Q: What is the target, and where is the site?

A: It is a bacterial endoflagellar protein, or possibly one domain of it. The binder, a nanobody, is modelled against a helix and neighbouring strands. All structures and binding changes here are computational predictions, unconfirmed by measurement.

Q: These are the sequences, each numbered sequentially without an antibody scheme.

Target: MILLTALNNKVFYLNCDMFEKIEVTPDTVITLSNGKKFVVLETPEEIIKRIIDFRKKYMTSLPEVNYEKE

Starting nanobody: QVQLVQSGGGLVQAGGSLRLSCAASVRISSLVYIGWYRQAPGKQRELVADIIRYPEPLYADSGKGRFTISRDNAKNTVYLQMNRLKPEDTAVYYCHAVSSGRTVDFAWGQGTQVTVSS

Predicted complex (target, then binder):
């Protein structure tokens, strides 16, 4: 789940595992695998960064391993 | 329109090794992300390992120290080397990629069954 912003400035969560594509026309439009479309204020670059940041919560890099105790 | 074709799964005894392959229809260097997910019966799909644009891969704790992701740019292929396999690693493994450009595509491979017997 990542946090996104609709054109009316309301925030909402989307399950990024359902994303099929992102297009700019000229607004950013996310299409889900079920065919639903969402228009958001974020750029594709921002959306991709949020997806990566969400995944990093559960991942480590081999050469630079950060263990969290607890 | 990124297409991903997987190969390499199968049945293996605990302690054994497998190498999974994922061939992309585009150059790996054109992808923002390519990596591996898995889904065991009755469980949610989970991330195993990936290569983002950075040179160093990321790994989930479940495969840390046992799994290695690598790439062959000439063949547009990514590999997941899985060593010291455990019955808990039994799952369908999926390759996943995210493209860059004017349209960002989120692509999944067809899935490869890995079964680890005790």
């Amino acid at each position: 789940m990542i946090l996104l912003t609709a054109l009316n400035n309301k925030v909402f969560y989307l399950n990024c595992d359902m994303f099929e594509k992102i297009e700019v026309t000229p607004d950013t439009v996310i299409t889900l695998s079920n065919g639903k479309k969402f228009v958001v204020l974020e750029t594709p670059e921002e959306i991709i960064k949020r997806i990566i940041d969400f995944r990093k919560k559960y991942m480590t890099s081999l050469p630079e391993v950060n263990y969290e105790k607890e | 329109q990124v297409q991903l074709v997987q190969s390499g799964g199968g049945l293996v005894q605990a302690g054994g090794s497998l190498r999974l392959s994922c061939a992309a229809s585009v150059r790996i260097s054109s992808l923002v992300y390519i990596g591996w997910y898995r889904q065991a019966p009755g469980k949610q799909r989970e991330l195993v390992a990936d290569i983002i644009r950075y040179p160093e891969p990321l790994y989930a704790d479940s495969g840390k120290g046992r799994f290695t992701i690598s790439r062959d740019n000439a063949k547009n292929t990514v590999y997941l080397q899985m060593n010291r396999l455990k019955p808990e690693d039994t799952a369908v493994y999926y390759c996943h990629a995210v493209s860059s450009g004017r349209t960002v595509d989120f692509a999944w491979g067809q899935g490869t069954q890995v079964t680890v017997s005790s």

How do they meet?

A: The binder's CDR3 pairs backbones with the target's E20 and I22, and its CDR2 does so with T60. CDR1, CDR2 and the framework also rest against the target's helix.

Q: Describe the change in predicted affinity from mutating Y to R at position 33.

A: Predicted affinity falls sharply. In CDR1, Y33 lies against the target's R55, whereas the variant cannot be placed reliably. Repulsion between the arginines is a plausible cause. The starting design stays.

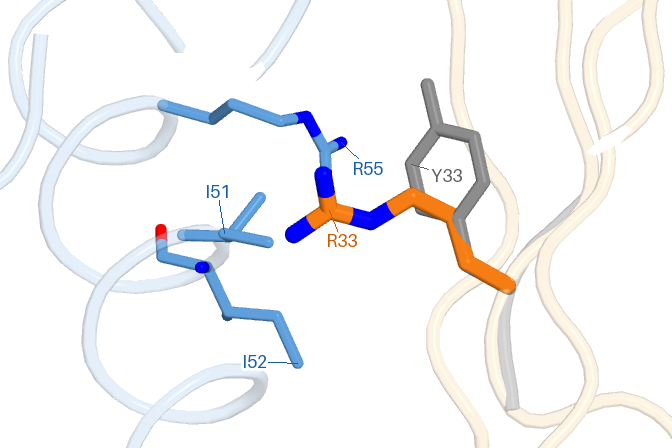
Y to R at position 33 near the target's I51, I52 and R55, overlaid on the earlier pose, with the old side chain gray, the new orange and the target blue. Throughout, dashed lines are the polar contacts of just the one model drawn; the text follows the consensus of the predictions, so the two can differ.

Q: Would you expect T to A at position 103, with F to L at 106, to help engagement?

A: No, they should greatly hinder it. In CDR3, T103 touches the target's K21, and F106 nestles among F19, E20, K21, I22 and I51. With both shortened, no dependable pose emerges, though neither can be blamed individually.

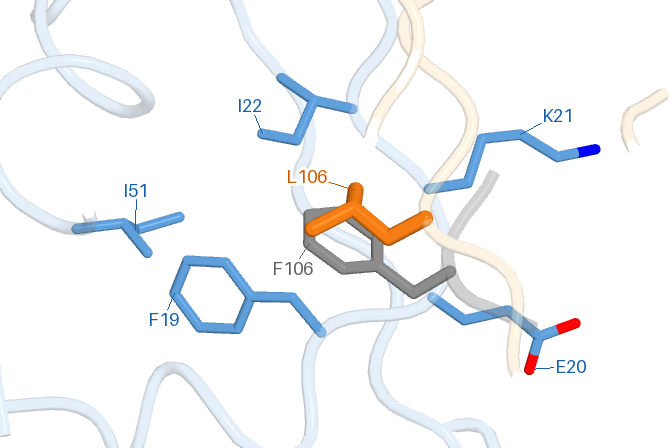
F to L at position 106, with the target's F19, I22 and I51.

Q: Briefly, what is the expected effect of S to R at position 100?

A: It is expected to enhance binding greatly. Serine at this CDR3 position has no lasting partner. Arginine forms a salt bridge with the target's E45 and lies along I48, so its charge and length both seem useful. The pose shifts, adding CDR2 contacts while the binder's V32 leaves the target's I48. This becomes the current lead.

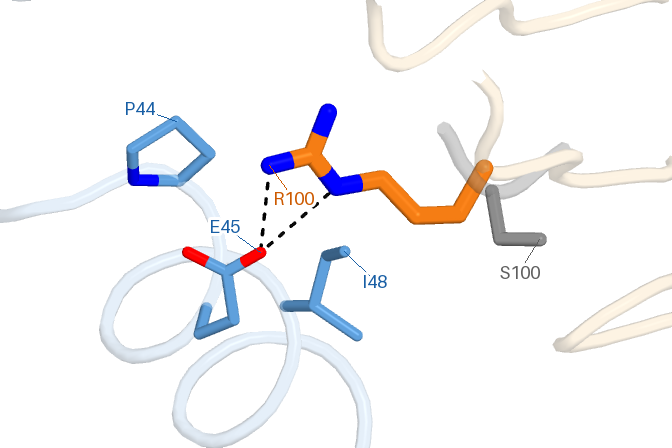
S to R at position 100, with the target's P44, E45 and I48.

Q: How does predicted affinity respond to I to L at position 52 and L to Y at 58?

A: It falls. In CDR2, the new L52 keeps contact with the target's I52 and K56. L58 lies across the target's K56, M59, T60 and S61, but tyrosine only grazes K56. The pose moves and the binder's Y59 loses its backbone bond to T60. The ring may fit poorly, though it is not tested alone.

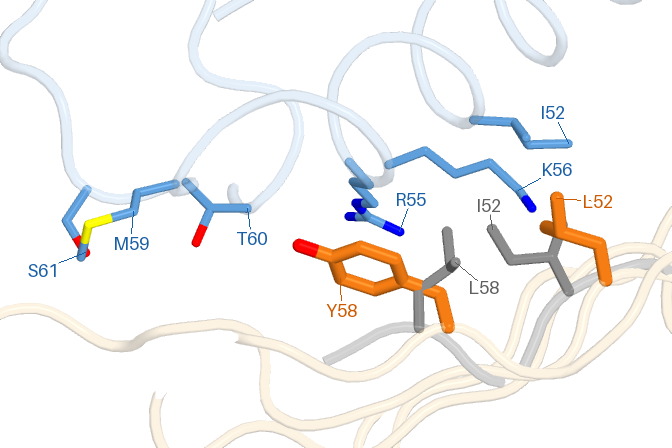
I to L at position 52 and L to Y at 58, with the target's I52, K56 and M59.

Q: Should T to I at position 103 help?

A: No, it should hinder engagement considerably. T103 now rests on the target's E23, while isoleucine merely brushes I22 and E23, and the binder's I52 loses the target's K56. A small polar residue may better suit this acidic neighbour.

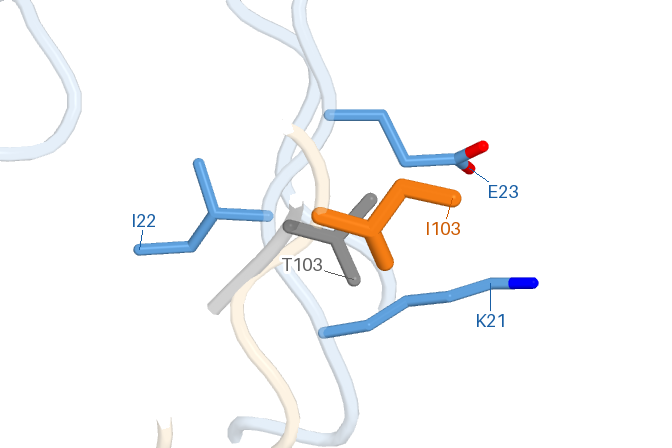
T to I at position 103, with the target's K21, I22 and E23.

Q: What is expected from Y to T at position 33 with F to L at 106?

A: Diminished binding is expected. T33 hydrogen-bonds to the target's R55 and touches its I52, and the binder's D50 gains a salt bridge to R55. L106 keeps its backbone bond but loses the target's K21 and I51, which may outweigh those gains.

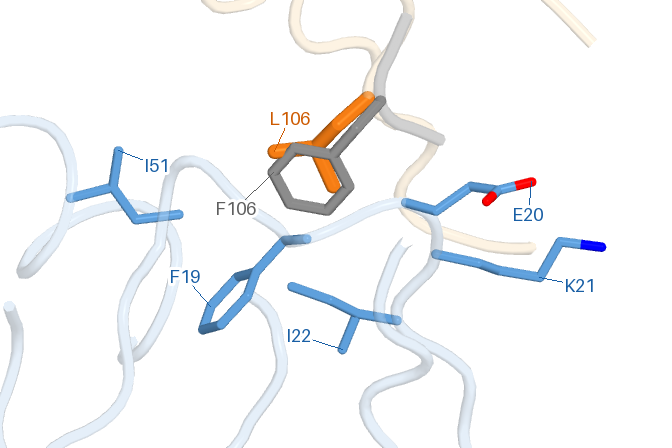
F to L at position 106, with the target's F19, K21 and I51.

Q: Describe the predicted change from Y to N at position 33 and V to A at 104.

A: Predicted affinity drops steeply, and no trustworthy pose remains. Y33 meets the target's R55, while V104 bonds to the backbone of I22 and fits between I22 and I48. Alanine could leave a hydrophobic gap, but the mutations are not separated here.

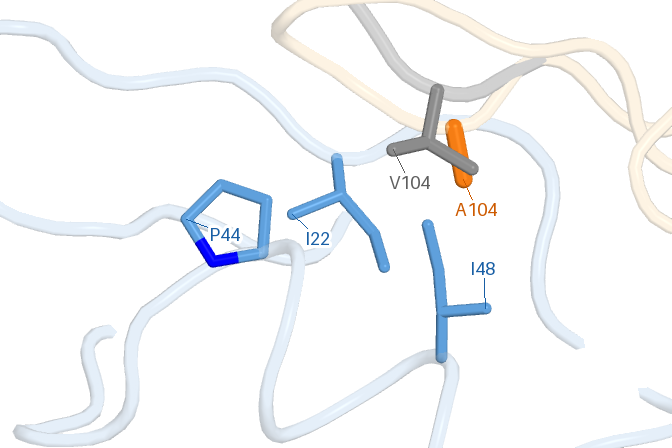
V to A at position 104, overlaid on the earlier pose, with the target's I22, P44 and I48.

Q: Would D to R at position 50, with L to F at 58, help?

A: No, they should hinder engagement badly, leaving the binder's placement uncertain. In CDR2, D50 sits at the fringe of the target's R55 and M59, so arginine would bring like charges together. The ring might also disturb L58's fit against the target's K56 and M59.

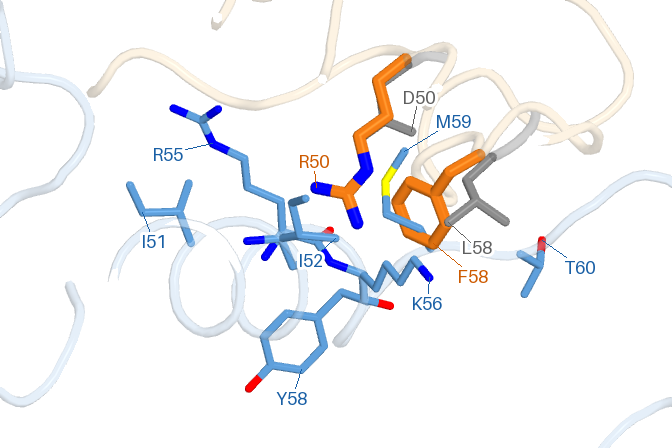
D to R at position 50 and L to F at 58, overlaid on the earlier pose, with the target's R55, K56 and M59.

Q: What is expected from Y to N at position 33, I to T at 52 and Y to P at 54?

A: Enhanced binding is expected. N33 hardly reaches the target's R55, and both CDR2 replacements give up the target's K56, though T52 keeps its I52. However, the binder's D50 and E56 gain salt bridges to R55 and K56 respectively. Removing bulk may let these charges meet. All three mutations enter the current lead.

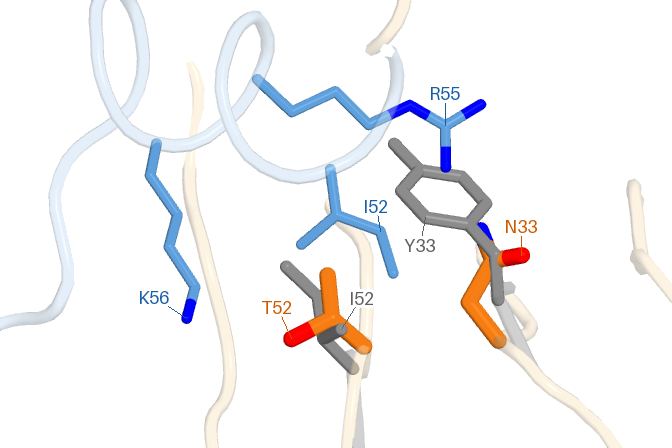
Y to N at position 33 and I to T at 52, with the target's I52, R55 and K56.

Q: How does predicted affinity change with L to F at position 58 and T to V at 103?

A: It declines. F58 retains the target's K56 and M59 but loses R55 and S61, while V103 touches E23 as threonine does. The binder's E56 loses its salt bridge, and its framework Y37 parts from the target's D17. Either mutation could be responsible.

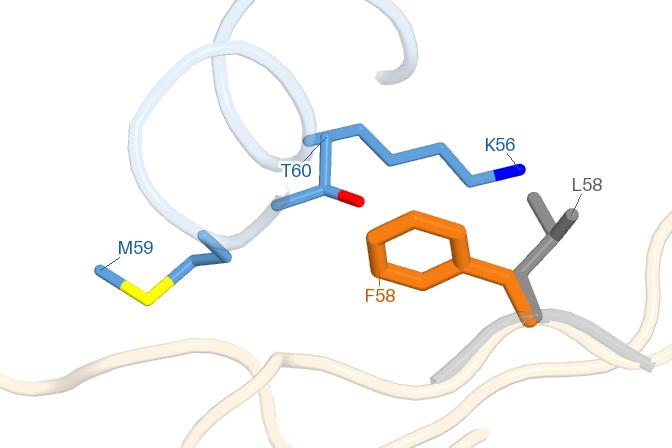
L to F at position 58, with the old binder overlaid on the new pose, beside the target's K56, M59 and T60.

Q: Should P to I at position 57, L to I at 58 and Y to T at 59 help?

A: No, they should strongly hinder engagement. In CDR2, I57 gains a backbone bond to the target's L62 and contact with E64, and I58 keeps leucine's partners. T59 retains its backbone bond but loses tyrosine's packing against the target's L62. These contacts do not readily explain so large a loss.

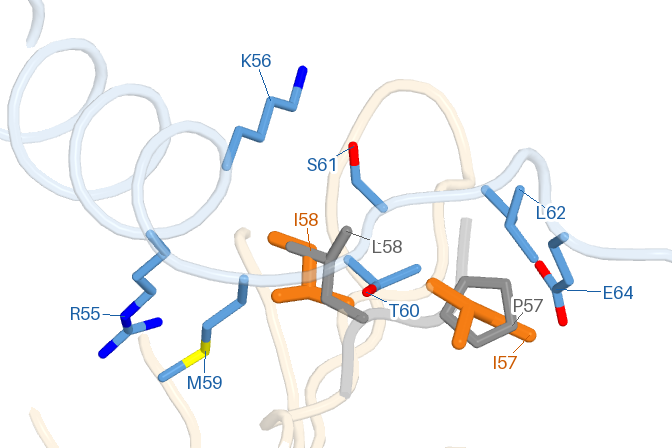
P to I at position 57 and L to I at 58, with the target's M59, L62 and E64.

Q: What is expected from N to Y at position 33, E to L at 56 and R to A at 100?

A: Binding is expected to weaken. Y33 gains packing on the target's I51 and R55, but L56 and A100 cannot maintain the salt bridges to K56 and E45. The added nonpolar contact apparently fails to compensate.

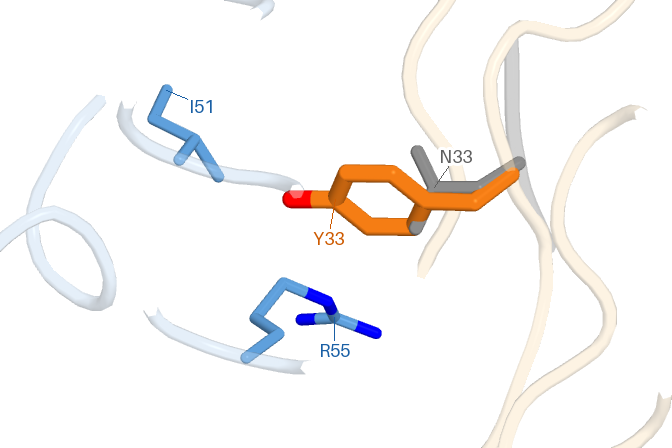
N to Y at position 33, with the target's I51 and R55.

Q: Describe the predicted change from L to I at position 58, R to G at 100 and F to L at 106.

A: Predicted affinity plunges, with no credible pose. The mutations alter packing at the target's M59, remove the charge facing E45 and shrink the side chain beside F19 and I51. Their separate costs are unknown.

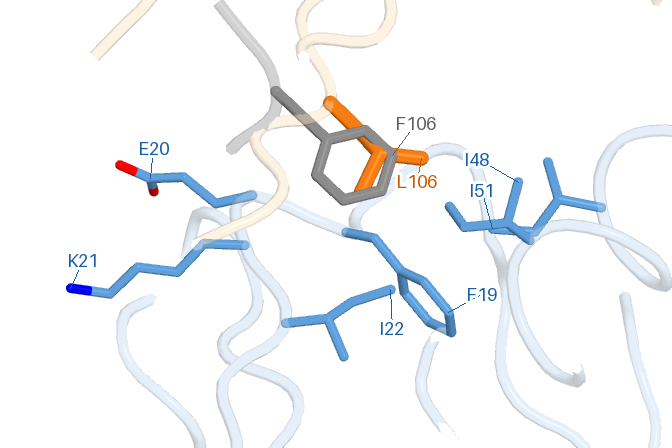
F to L at position 106, with the target's F19, I22 and I51.

Q: Would R to S at position 100 help?

A: No, it should hinder engagement. Serine only skims the target's I48, giving up arginine's packing on P44 and I48 and its salt bridge to E45. This reversal supports arginine's value here.

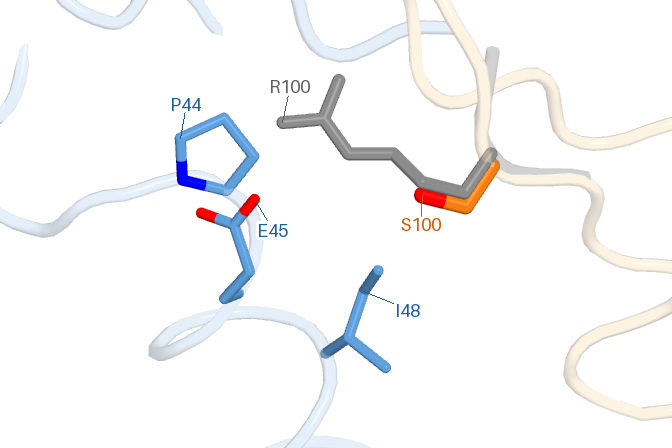
R to S at position 100, with the target's P44, E45 and I48.

Q: What is expected from T to I at position 52 and P to M at 57?

A: Binding is expected to strengthen. The restored isoleucine touches the target's I52 and K56 only lightly. P57 skirts the target's T60 and S61, whereas M57 bonds to the backbone of L62 and lies against E64, which the binder's framework R71 also reaches. Replacing proline frees a backbone NH, which may extend strand pairing, though I57 makes that bond in a variant that fares poorly. Both mutations join the current lead.

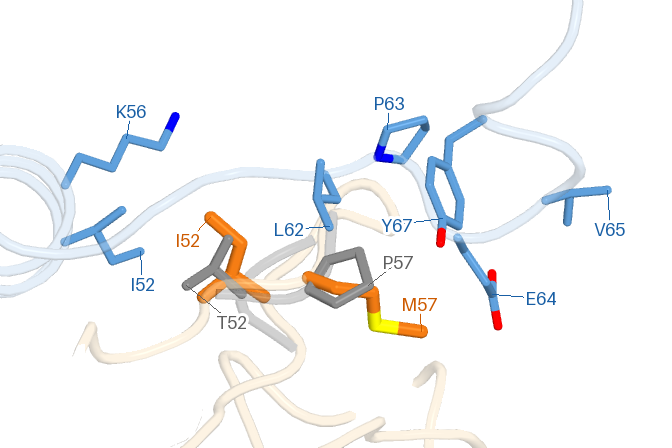
T to I at position 52 and P to M at 57, with the target's I52, L62 and E64.

Q: How does predicted affinity respond to D to G at position 105 and F to W at 106?

A: It falls markedly. In CDR3, G105 stays peripheral to the target's E20 and K21, like aspartate, and W106 keeps phenylalanine's partners. Yet the binder's R100 loses its salt bridge, and its Y37 and E56 lose packing. Glycine's flexibility or tryptophan's bulk may unsettle the loop.

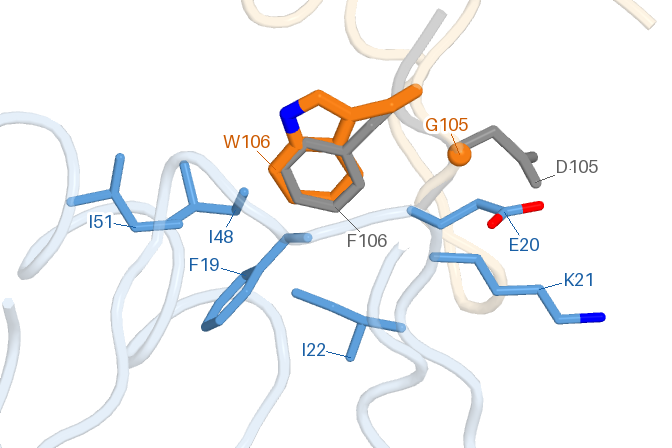
D to G at position 105 and F to W at 106, with the target's F19, E20, K21 and I51.

Q: Should N to Y at position 33, with T to I at 103, help?

A: No, they should hinder engagement severely. Y33 adds packing on the target's I51 and R55, but I103 loosens contact with E23. The binder's R100 and R71 also lose their respective salt bridge to E45 and packing on E64.

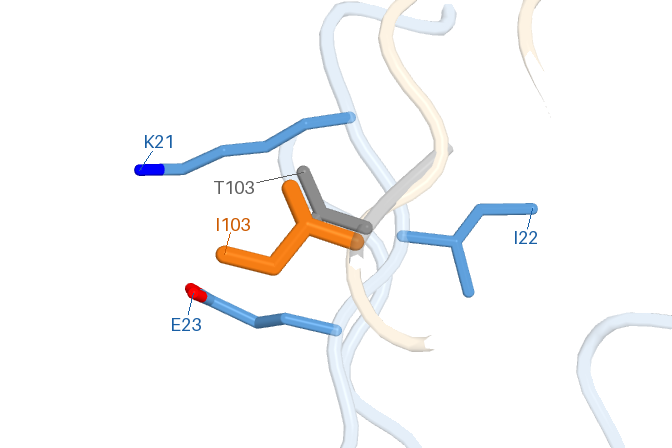
T to I at position 103, with the target's K21, I22 and E23.

Q: What is expected from N to Y at position 33 alone?

A: Much weaker binding is expected. Unlike asparagine, tyrosine packs against the target's I51 and R55 and hydrogen-bonds to R55, yet the binder's R100 loses its bridge to E45. The ring may nudge the binder out of position, so more local contact need not mean a better design.

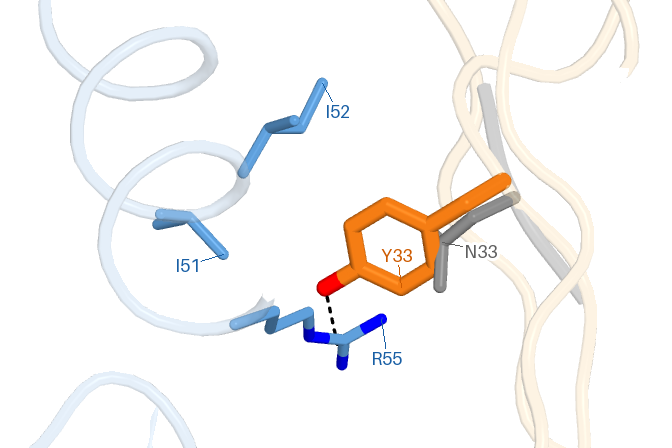
N to Y at position 33, with the target's I51, I52 and R55.

Q: Which design is best overall?

A: The current lead, with a confidently modelled interface and much stronger predicted binding than the start. It carries Y to N at position 33, Y to P at 54, P to M at 57 and S to R at 100.

Final nanobody: QVQLVQSGGGLVQAGGSLRLSCAASVRISSLVNIGWYRQAPGKQRELVADIIRPPEMLYADSGKGRFTISRDNAKNTVYLQMNRLKPEDTAVYYCHAVSRGRTVDFAWGQGTQVTVSS

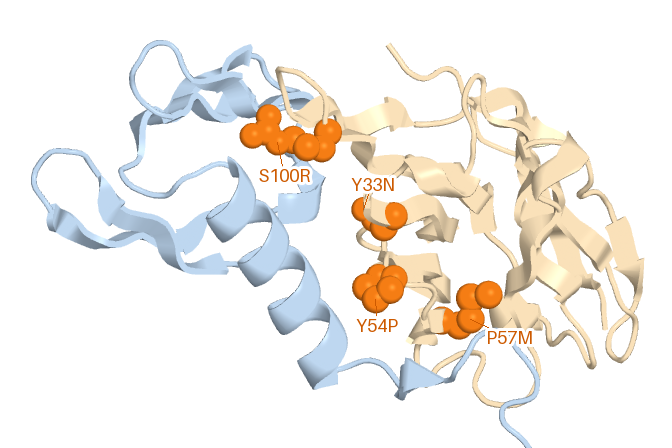
The final complex, with the target pale blue, the binder pale orange and side chains differing from the start as orange spheres.

Q: What does this target want from a binder?

A: The predictions favor backbone pairing on both sides of the helix: binder positions 104 and 106 with the target's I22 and E20, and 57 and 59 with L62 and T60. They favor hydrophobic V104, F106 and L58 and aromatic Y59, although these are only mutated in combinations.

They also favor complementary charges, most clearly the binder's R100 facing the target's E45, alongside D50 facing R55, E56 facing K56 and R71 facing E64. Small polar residues suit binder positions 33 and 103. The predictions discourage arginine near the target's R55, rings at 58, isoleucine at 103, and added bulk that gains local contact at the expense of a salt bridge.